Researcher: How does a 63-residue minibinder hold a surface that is greasy in one place and charged in the next? The target, an acyl-CoA thioesterase from Streptomyces, offers an oily helical patch beside a strand whose edge has unpaired backbone groups and acidic side chains. A binder has to satisfy all three.

Target sequence: MSPNEPSPNEYSPDEASSGPPSSTDGPASRPPLGEPPSGPYSVDRLIRFQHCDPAGIVFYPQYLFMLNEVLEDWFEEHLGIDYAGMFTTRRIGIPTIRLECDFVGPSRVGDRVRFSLDLRRIGKSSFELHYLCAGVEKSDVRVRMRAVLVFMSLTSHTSVPVPEDIRAAMERCLNPATDPSADGAR

Starting binder, our first template: GVLPVRMAIDEENPDPDAVIVRALELHADQVPDRSEPRRFVAETPMIGGRPVSLRARFEPLPR

Co-folded model of the target and the binder:
């Protein structure tokens, strides 16, 4: 069995915009200061031998595969959207059109890491995700990634608007208590 | 290594995400010391609603 072919992989959080000054993020009507507006989705993973080169250090493309699994889990678990059905029945894909991925420090076989995913923005046909991978024990950053993905028809091979059911689910992940657009047209 | 890469997205390589992974694989295979921080950047321009090519590079990760 070939468990982990490189899947379309997505996205880095915010680290190109680079650790916003802690003083300005998350005004707070609202969630505690410093929390993401919708609360991050996170999963813990064990770094396994299959992720690593012979030196026992994660090979960079394996992070993209693991982050794609997190994206698919997020669709299923957090959005309630059947990811496989989106591709197979609805014929809609979400290819990545922009990616920044910071490889900050190595992960080694046996490490426990936490992947966090945050939805930052929804456009007409696109959305932006920020990811973080940190060691569970010390919260030391291993990877930051920001990705912009676009909804695309697998039949016409052109972009399509975010489907209405998916948009509704994604909007629930944005923090409505602090989102200025929820108060009115901005 | 660190040099920019351009890759076509076409009938033989139609999936932008697979092209991104391939670009990262090519760069990663040429990097001997993975303990150094690095930034990988990839961008796919859209023309007529279609992705057409990939531009990708490694950069030093700034402080």
């Amino acid at each position: 069995m070939s468990p982990n072919e490189p899947s379309p992989n997505e996205y880095s959080p915010d680290e190109a915009s680079s650790g916003p000054p802690s003083s300005t993020d998350g005004p707070a009507s609202r969630p505690p200061l410093g929390e993401p507006p919708s609360g991050p989705y996170s999963v813990d993973r064990l770094i396994r031998f299959q992720h690593c080169d012979p030196a026992g250090i994660v090979f960079y493309p394996q992070y993209l595969f693991m982050l794609n699994e997190v994206l698919e889990d997020w669709f299923e678990e957090h959005l309630g959207i059947d990811y496989a059905g989106m591709f197979t029945t609805r014929r809609i894909g979400i290819p990545t059109i922009r990616l920044e991925c910071d490889f900050v420090g190595p992960s080694r076989v046996g490490d426990r890491v936490r992947f966090s995913l945050d939805l930052r923005r929804i456009g007409k046909s696109s959305f932006e995700l920020h990811y973080l991978c940190a060691g569970v024990e010390k919260s030391d950053v291993r990877v930051r990634m920001r990705a912009v993905l676009v909804f695309m028809s697998l039949t016409s091979h052109t972009s399509v608007p975010v489907p209405e059911d998916i948009r509704a689910a994604m909007e629930r992940c944005l923090n409505p208590a602090t989102d200025p657009s929820a108060d009115g047209a901005r | 290594g660190v040099l920019p890469v351009r890759m076509a997205i076409d009938e033989e390589n139609p999936d932008p995400d697979a092209v991104i992974v391939r670009a990262l694989e090519l760069h990663a295979d040429q990097v001997p010391d993975r303990s150094e921080p690095r930034r990988f950047v990839a961008e796919t321009p859209m023309i007529g609603g279609r992705p057409v090519s990939l531009r990708a590079r490694f950069e030093p990760l700034p402080r």

Modeller: The binder lays a helix against the target's Tyr60, Pro61, Leu64 and Phe65, and pairs a strand with target residues 97 to 103. All of this, structures and outcomes alike, is computed rather than measured, and the predicted effects on binding may be wrong.

Researcher: Take Leu24Gln/Arg38Leu/Pro51Phe/Leu61Gln first. Helix residue Leu24 touches the target's Tyr60, Pro61, Leu64 and Phe103; Arg38 pairs through its backbone with Phe103; loop residues Pro51 and Leu61 meet Met152 and Asp102/Val104.

Modeller: This variant is predicted to be strongly deleterious, so the template stays. The model cannot place it reliably, so there are no new contacts to read. Polar glutamine probably suits the oily patch poorly, but four substitutions share the blame.

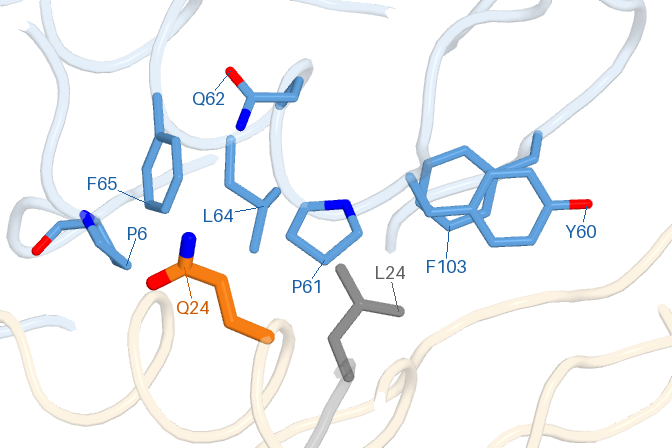
Leu24Gln, with the old side chain in gray, the new one in orange and target residues including Tyr60, Pro61, Leu64 and Phe103 in blue, laid onto the earlier pose. Throughout, dashed lines are the polar contacts of just the one model drawn; the description keeps to bonds found in a majority of the models.

Researcher: And Asp15Asn? Asp15 sits in the loop before the helix, with no lasting target contact.

Modeller: It is predicted to be neutral, and the template is kept. Asn15 finds no lasting contact either, so losing the charge here seems to cost little.

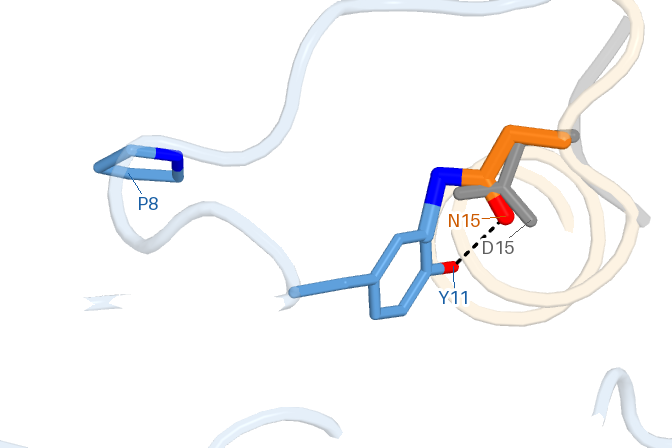
Asp15Asn, with target residues Pro8 and Tyr11.

Researcher: Next is Asp17Tyr/Ile20Thr/Arg38Ile/Ala42Trp. On the helix, Asp17 hydrogen-bonds Thr96 and lies against Pro95, while Ile20 also covers Thr96. On the strand, Arg38 and Ala42 pair by backbone with Phe103 and Leu99.

Modeller: The combination is predicted to be harmful, and the template stands. Ile38 and Trp42 keep their backbone bonds and add side-chain contacts, to Tyr60/Phe103 and Thr96/Leu99. But the binder shifts, Tyr17 and Thr20 leave Thr96 for marginal contacts with Asn68 and Leu64, and Ala28 and Phe58 lose contacts. Perhaps the larger side chains do not fit the old arrangement; the culprit can't be isolated.

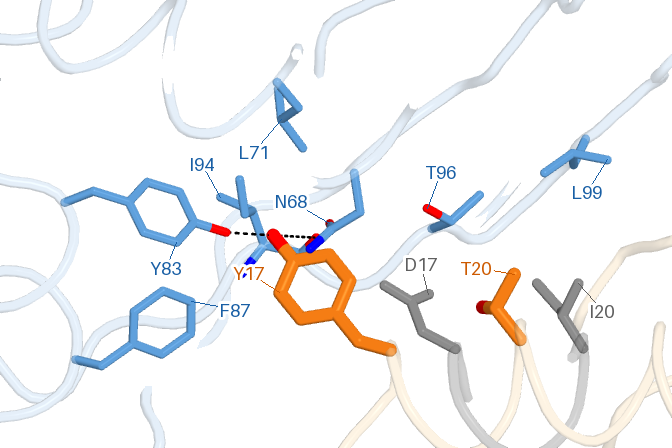
Asp17Tyr and Ile20Thr, with target residues including Asn68, Ile94, Thr96 and Leu99.

Researcher: What about Asp17Phe/Ile20Asn/Pro37Tyr/Thr44Leu? Asp17 and Ile20 hold Thr96 as before, Pro37 grazes Phe103 and Val104 from a loop, and strand residue Thr44 pairs with Ile97 and covers it.

Modeller: A strongly deleterious effect is predicted, with no dependable placement, so the template is unchanged. Phenylalanine cannot replace aspartate's hydrogen bonds to Thr96, which may contribute, though the four changes can't be separated.

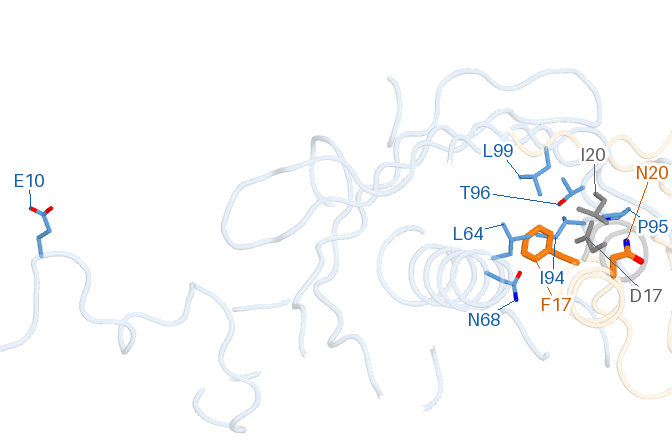
Asp17Phe and Ile20Asn, with target residues including Leu64, Asn68, Pro95 and Thr96.

Researcher: Leu24Lys tests the helix position alone. Leucine there fills the space between Tyr60, Pro61, Leu64 and Phe103.

Modeller: On its own, this substitution is predicted to be strongly harmful; we keep the template. The pose is too uncertain to give contacts. The likely reason is a charged side chain facing an oily patch.

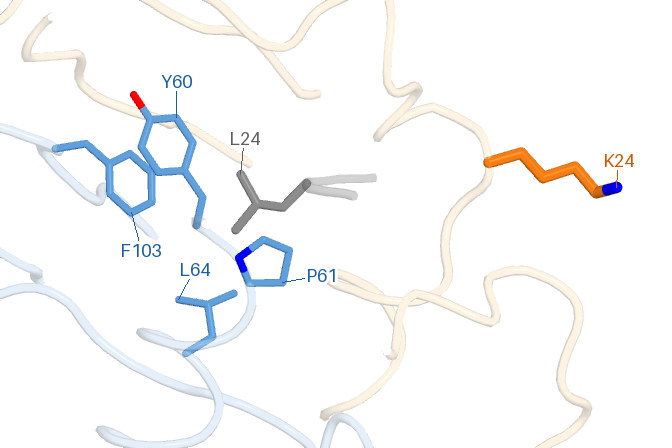
Leu24Lys laid onto the earlier pose, with target residues Tyr60, Pro61, Leu64 and Phe103.

Researcher: Then Ala42Ile, mid-strand, where alanine contributes a backbone pairing with Leu99 and little else.

Modeller: Predicted to be deleterious, so the template remains. Ile42 keeps the pairing and even gains side-chain contact with Leu99, yet Asp17 loses its packing against Thr96. The added bulk may disturb the fit nearby.

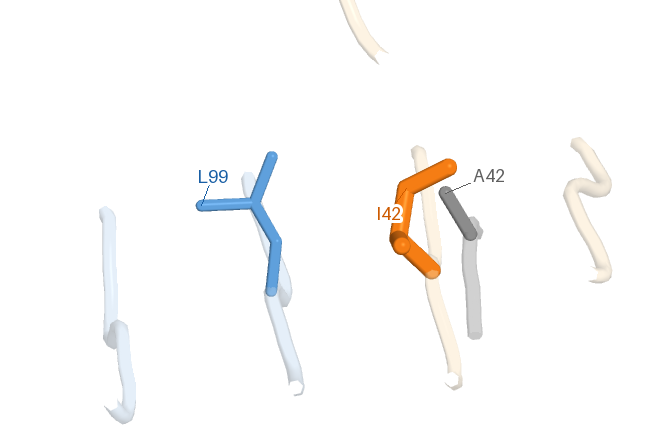
Ala42Ile, with target residue Leu99.

Researcher: Pro37Ser/Gly48Pro/Arg50Ala/Leu61Pro changes only loops. Pro37 grazes Phe103 and Val104, Gly48 grazes Thr158, Arg50 reaches His157, Thr158 and the backbone of Ser156, and Leu61 covers Asp102 and Val104.

Modeller: The prediction is strongly harmful, and the template holds. Ser37 still grazes its neighbors, but Pro48, Ala50 and Pro61 have no lasting contact. The binder moves, losing Gly49's pairing with Ser159 and Pro51's contact with Met152. Alanine is too short to replace arginine's reach, one plausible factor among four.

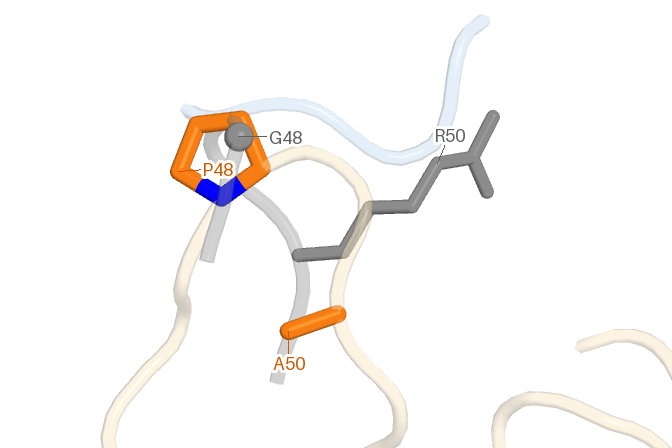
Arg50Ala and Gly48Pro, with the old binder laid onto the new pose and no target residue close enough to draw.

Researcher: Phe40Gln is a single change on the strand. Phe40 covers Leu99 and pairs by backbone with Cys101.

Modeller: It is predicted to be strongly deleterious, leaving the template as it was. No trustworthy pose emerges. Glutamine probably makes a poor partner for Leu99, being polar where phenylalanine is oily.

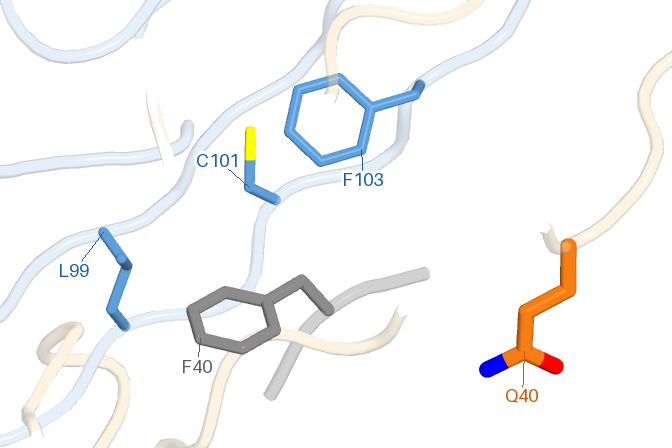
Phe40Gln laid onto the earlier pose, with target residues Leu99, Cys101 and Phe103.

Researcher: Back to the helix with Leu24Phe, which stays hydrophobic against Tyr60, Pro61, Leu64 and Phe103.

Modeller: Even so, it is predicted to be harmful, and the template stays. Phe24 meets the same four residues, but Ala28 loses Tyr60. The larger ring may crowd a space that leucine fits.

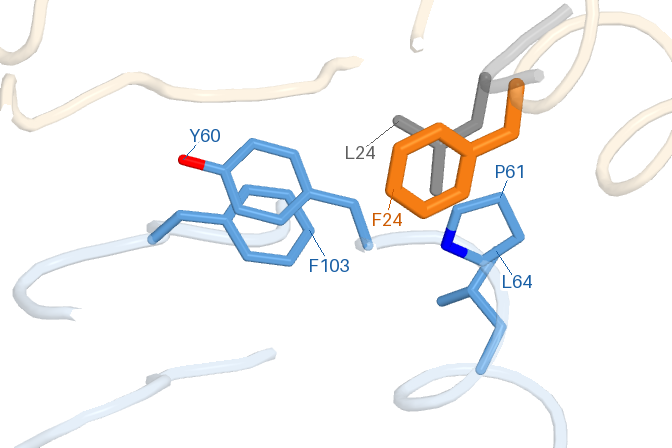
Leu24Phe, with target residues Tyr60, Pro61, Leu64 and Phe103.

Researcher: Now Glu25Pro/Arg34Leu/Glu36Lys/Thr44Ser. Helix residue Glu25 touches Pro61, loop residue Arg34 forms a salt bridge with Asp53 and lies on Tyr60, Glu36 skims Tyr60 and Phe103, and Thr44 pairs with and covers Ile97.

Modeller: Strongly deleterious is the prediction, so the template carries on. The contacts can't be read with any confidence. Leucine cannot form arginine's salt bridge with Asp53, but proline within a helix could be just as damaging.

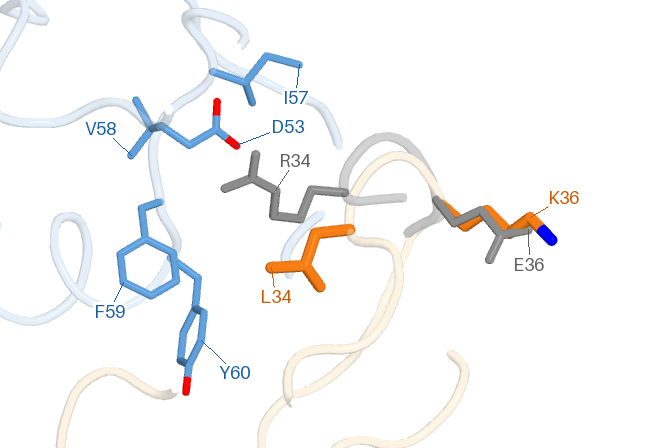
Arg34Leu and Glu36Lys, with target residues including Asp53, Phe59 and Tyr60.

Researcher: Does Arg38Asn say more about that strand position? The only steady contact of Arg38 is its backbone pairing with Phe103.

Modeller: Alone, it is predicted to be strongly harmful, and the template is retained. The pose is unreliable. A backbone contact does not explain why this side chain matters so much, so the cause stays open.

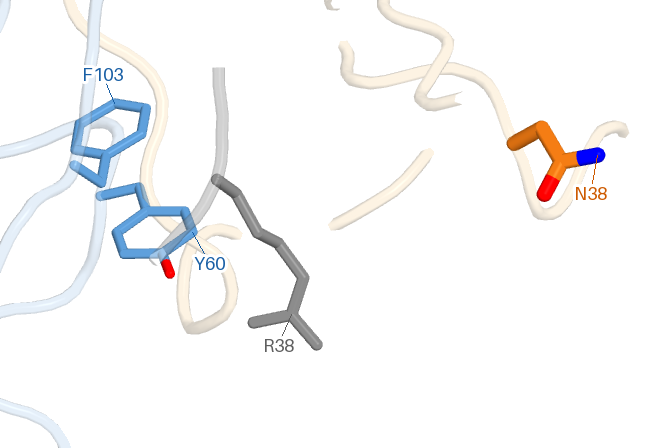
Arg38Asn laid onto the earlier pose, with target residues Tyr60 and Phe103.

Researcher: Asp10Thr lies far from the action, in a loop with no steady target contact.

Modeller: It is predicted to be beneficial, and this variant becomes the template. Thr10 touches nothing steadily either. Elsewhere, Arg39 gains a salt bridge with Glu100 and Arg34's backbone bonds Tyr60, while Asp17 loses Pro95, Arg34's side chain loses Tyr60 and Val41 loses Glu100. That mixed exchange doesn't explain the gain.

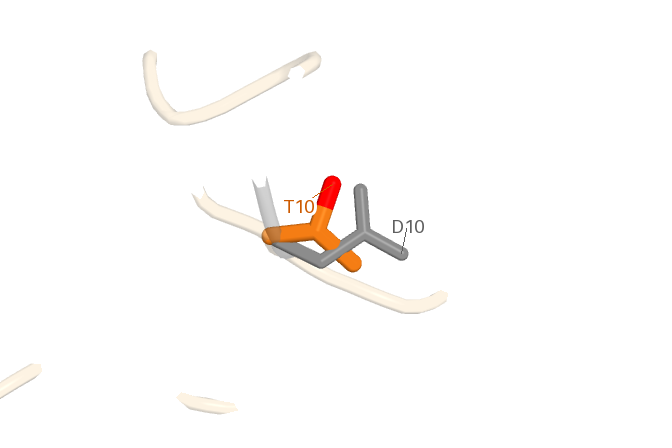
Asp10Thr, with no target residue close enough to draw.

Researcher: On the new template, consider Pro16Ser/Ala28Ile/Ser35Trp/Pro37Phe. Pro16 opens the helix against Pro95, Ala28 lies on Phe59, and loop residues Ser35 and Pro37 skim Pro106 and Phe103/Val104.

Modeller: The variant is predicted to be strongly deleterious, so the Asp10Thr template stays. Its placement is unreliable. Three of the substitutions add bulk, which may not fit, but none can be singled out.

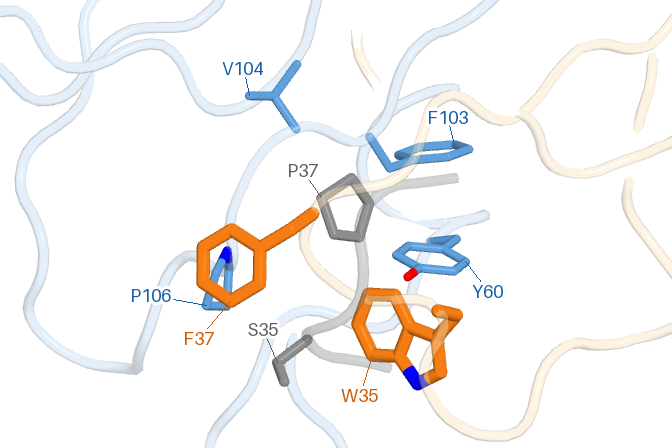
Ser35Trp and Pro37Phe laid onto the earlier pose, with target residues Tyr60, Phe103, Val104 and Pro106.

Researcher: Val21Ile/Ala28Pro/Arg34Asp/Thr44Ile comes next. Val21 covers Phe65, Ala28 covers Phe59, Arg34 bridges to Asp53 and bonds Tyr60 through its backbone, and Thr44 pairs with and covers Ile97.

Modeller: Strong harm is predicted, and the template does not change. Asp34 now sits near Asp53, though it touches Phe59 and bonds Tyr60's backbone. Ile21 and Pro28 lose steady contact, Ile44 keeps only its pairing, and the binder shifts, costing Asp17 its hydrogen bonds to Thr96. Two negative charges side by side probably repel, but the other changes could matter as much.

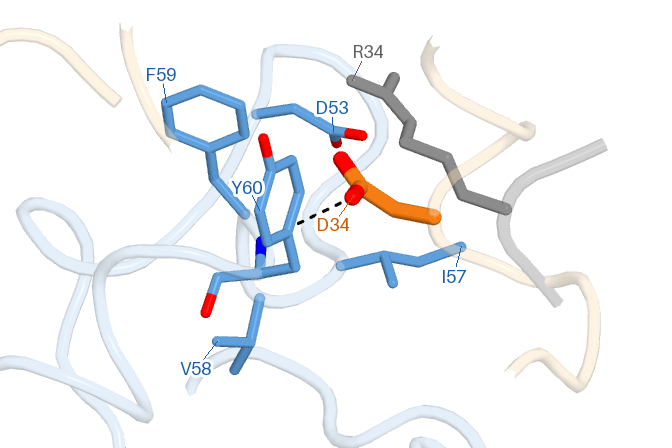
Arg34Asp, with target residues including Asp53, Phe59 and Tyr60.

Researcher: Arg6Glu reverses a charge on the first strand, away from any steady target contact.

Modeller: This one is predicted to be deleterious, and the template is kept. Glu6 makes no steady contact. Arg34's side chain gains Tyr60 and the backbone of Val58, and Val41 regains Glu100, while Arg39 loses Glu100 and Arg34's backbone loses Tyr60. The contacts give no clear reason.

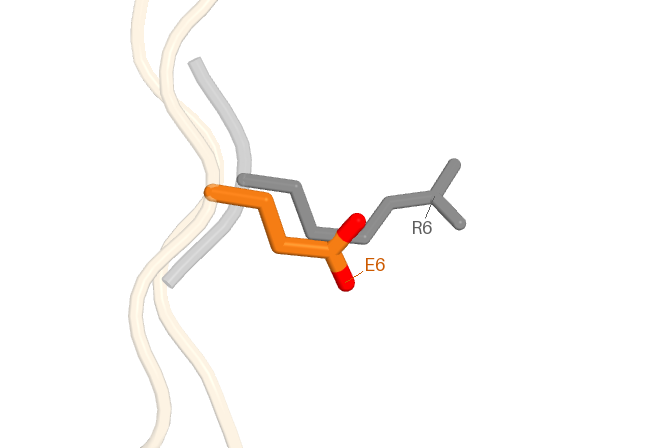
Arg6Glu, with no target residue close enough to draw.

Researcher: Gly49Thr changes a loop glycine whose backbone pairs with Ser159.

Modeller: It is predicted to be harmful, so the template stays. Thr49 keeps the pairing and adds contact with Thr158. Perhaps the loop needs glycine's flexibility more than an extra contact.

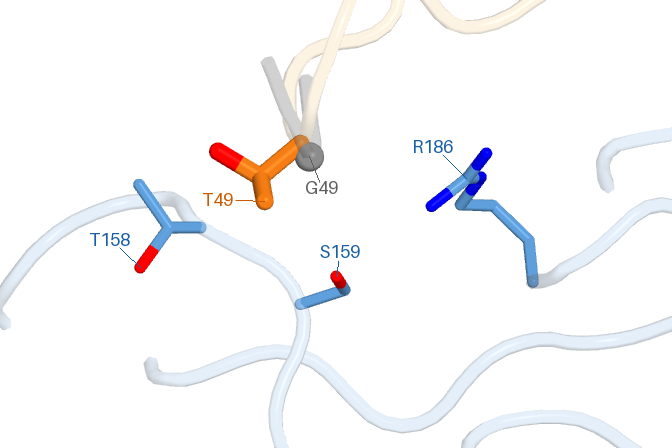
Gly49Thr, with target residues Thr158, Ser159 and Arg186.

Researcher: Glu36Leu swaps charge for grease in a loop that only skims Tyr60 and Phe103.

Modeller: The change is predicted to be harmless but no improvement, and the template remains. Leu36 skims the same residues. Val41 and Leu61 gain Glu100 and Val104, while Arg39 loses Glu100. A position with so little contact may simply be tolerant.

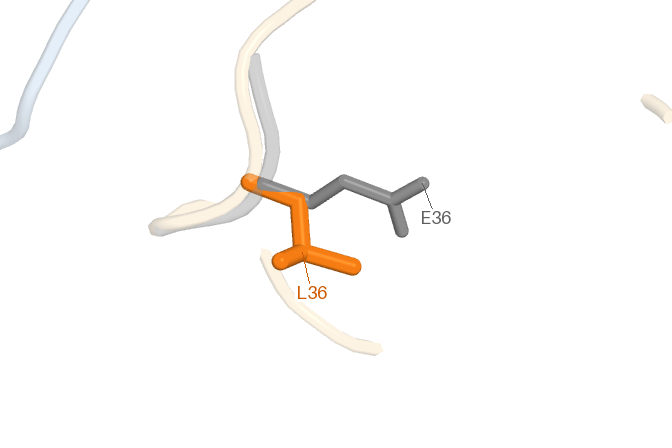
Glu36Leu, with the old binder laid onto the new pose and no target residue close enough to draw.

Researcher: Last, Arg6Glu/Leu26Ile/Asp29Asn/Thr44Val. Arg6 and Leu26 have no steady contact, Asp29 grazes Phe59, and Thr44 pairs with and covers Ile97.

Modeller: Together they are predicted to be beneficial, and this variant becomes the template. Val44 keeps both contacts with Ile97, Val21 gains Leu64 and Val41 gains Glu100, while Arg39 again loses Glu100. Valine may suit Ile97 by being less polar than threonine. Arg6Glu alone is predicted to be harmful, so the benefit needs at least one of its companions, but which one is unresolved.

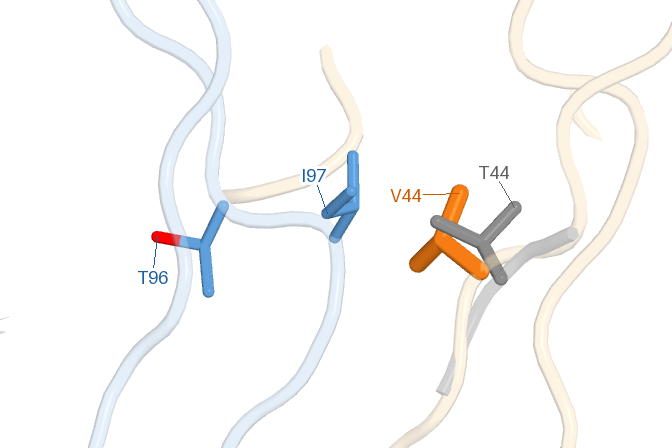
Thr44Val, with target residues Thr96 and Ile97.

Researcher: So which design finishes best?

Modeller: This last one, which carries Asp10Thr plus those four substitutions. It is predicted to be a large improvement on the start.

Final binder: GVLPVEMAITEENPDPDAVIVRALEIHANQVPDRSEPRRFVAEVPMIGGRPVSLRARFEPLPR

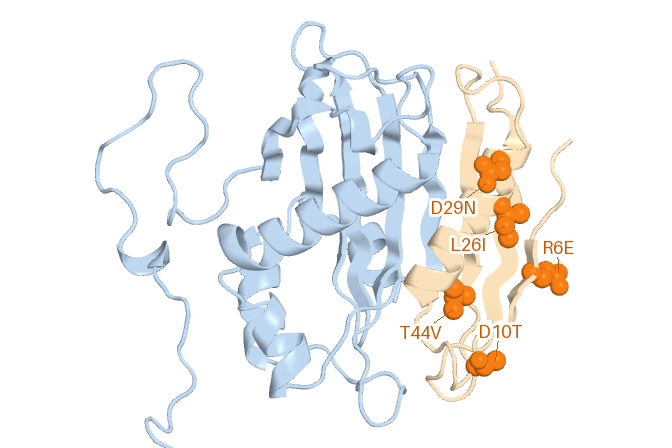
The whole final complex, with the target in pale blue, the binder in pale orange and the changed side chains as orange spheres.

Researcher: What does this target want from a binder, then?

Modeller: The predictions favor a medium-sized oily side chain at binder position 24, against the target's Tyr60, Pro61, Leu64 and Phe103: leucine beats both lysine and phenylalanine. They favor an aromatic at 40 over Leu99, with glutamine a poor substitute. Small residues look best at 42 and 49, where added bulk is harmful even when it brings contacts. Arginine is favored at 38, for reasons the contacts don't show.

Other lessons are less certain, because the edits came in groups. Keeping Asp17 on Thr96, Arg34 beside Asp53 and Arg50 near Ser156 looks prudent. Valine at 44 is compatible with the best result, whereas leucine, serine and isoleucine appear only in failing groups.

Researcher: And contact counting?

Modeller: It misleads here. Arg39's salt bridge with Glu100 disappears in a harmful variant, a neutral one and the best one. Asp10Thr helps without touching the target. The predictions favor protecting the oily core and the strand pairing first, then testing distant positions one at a time.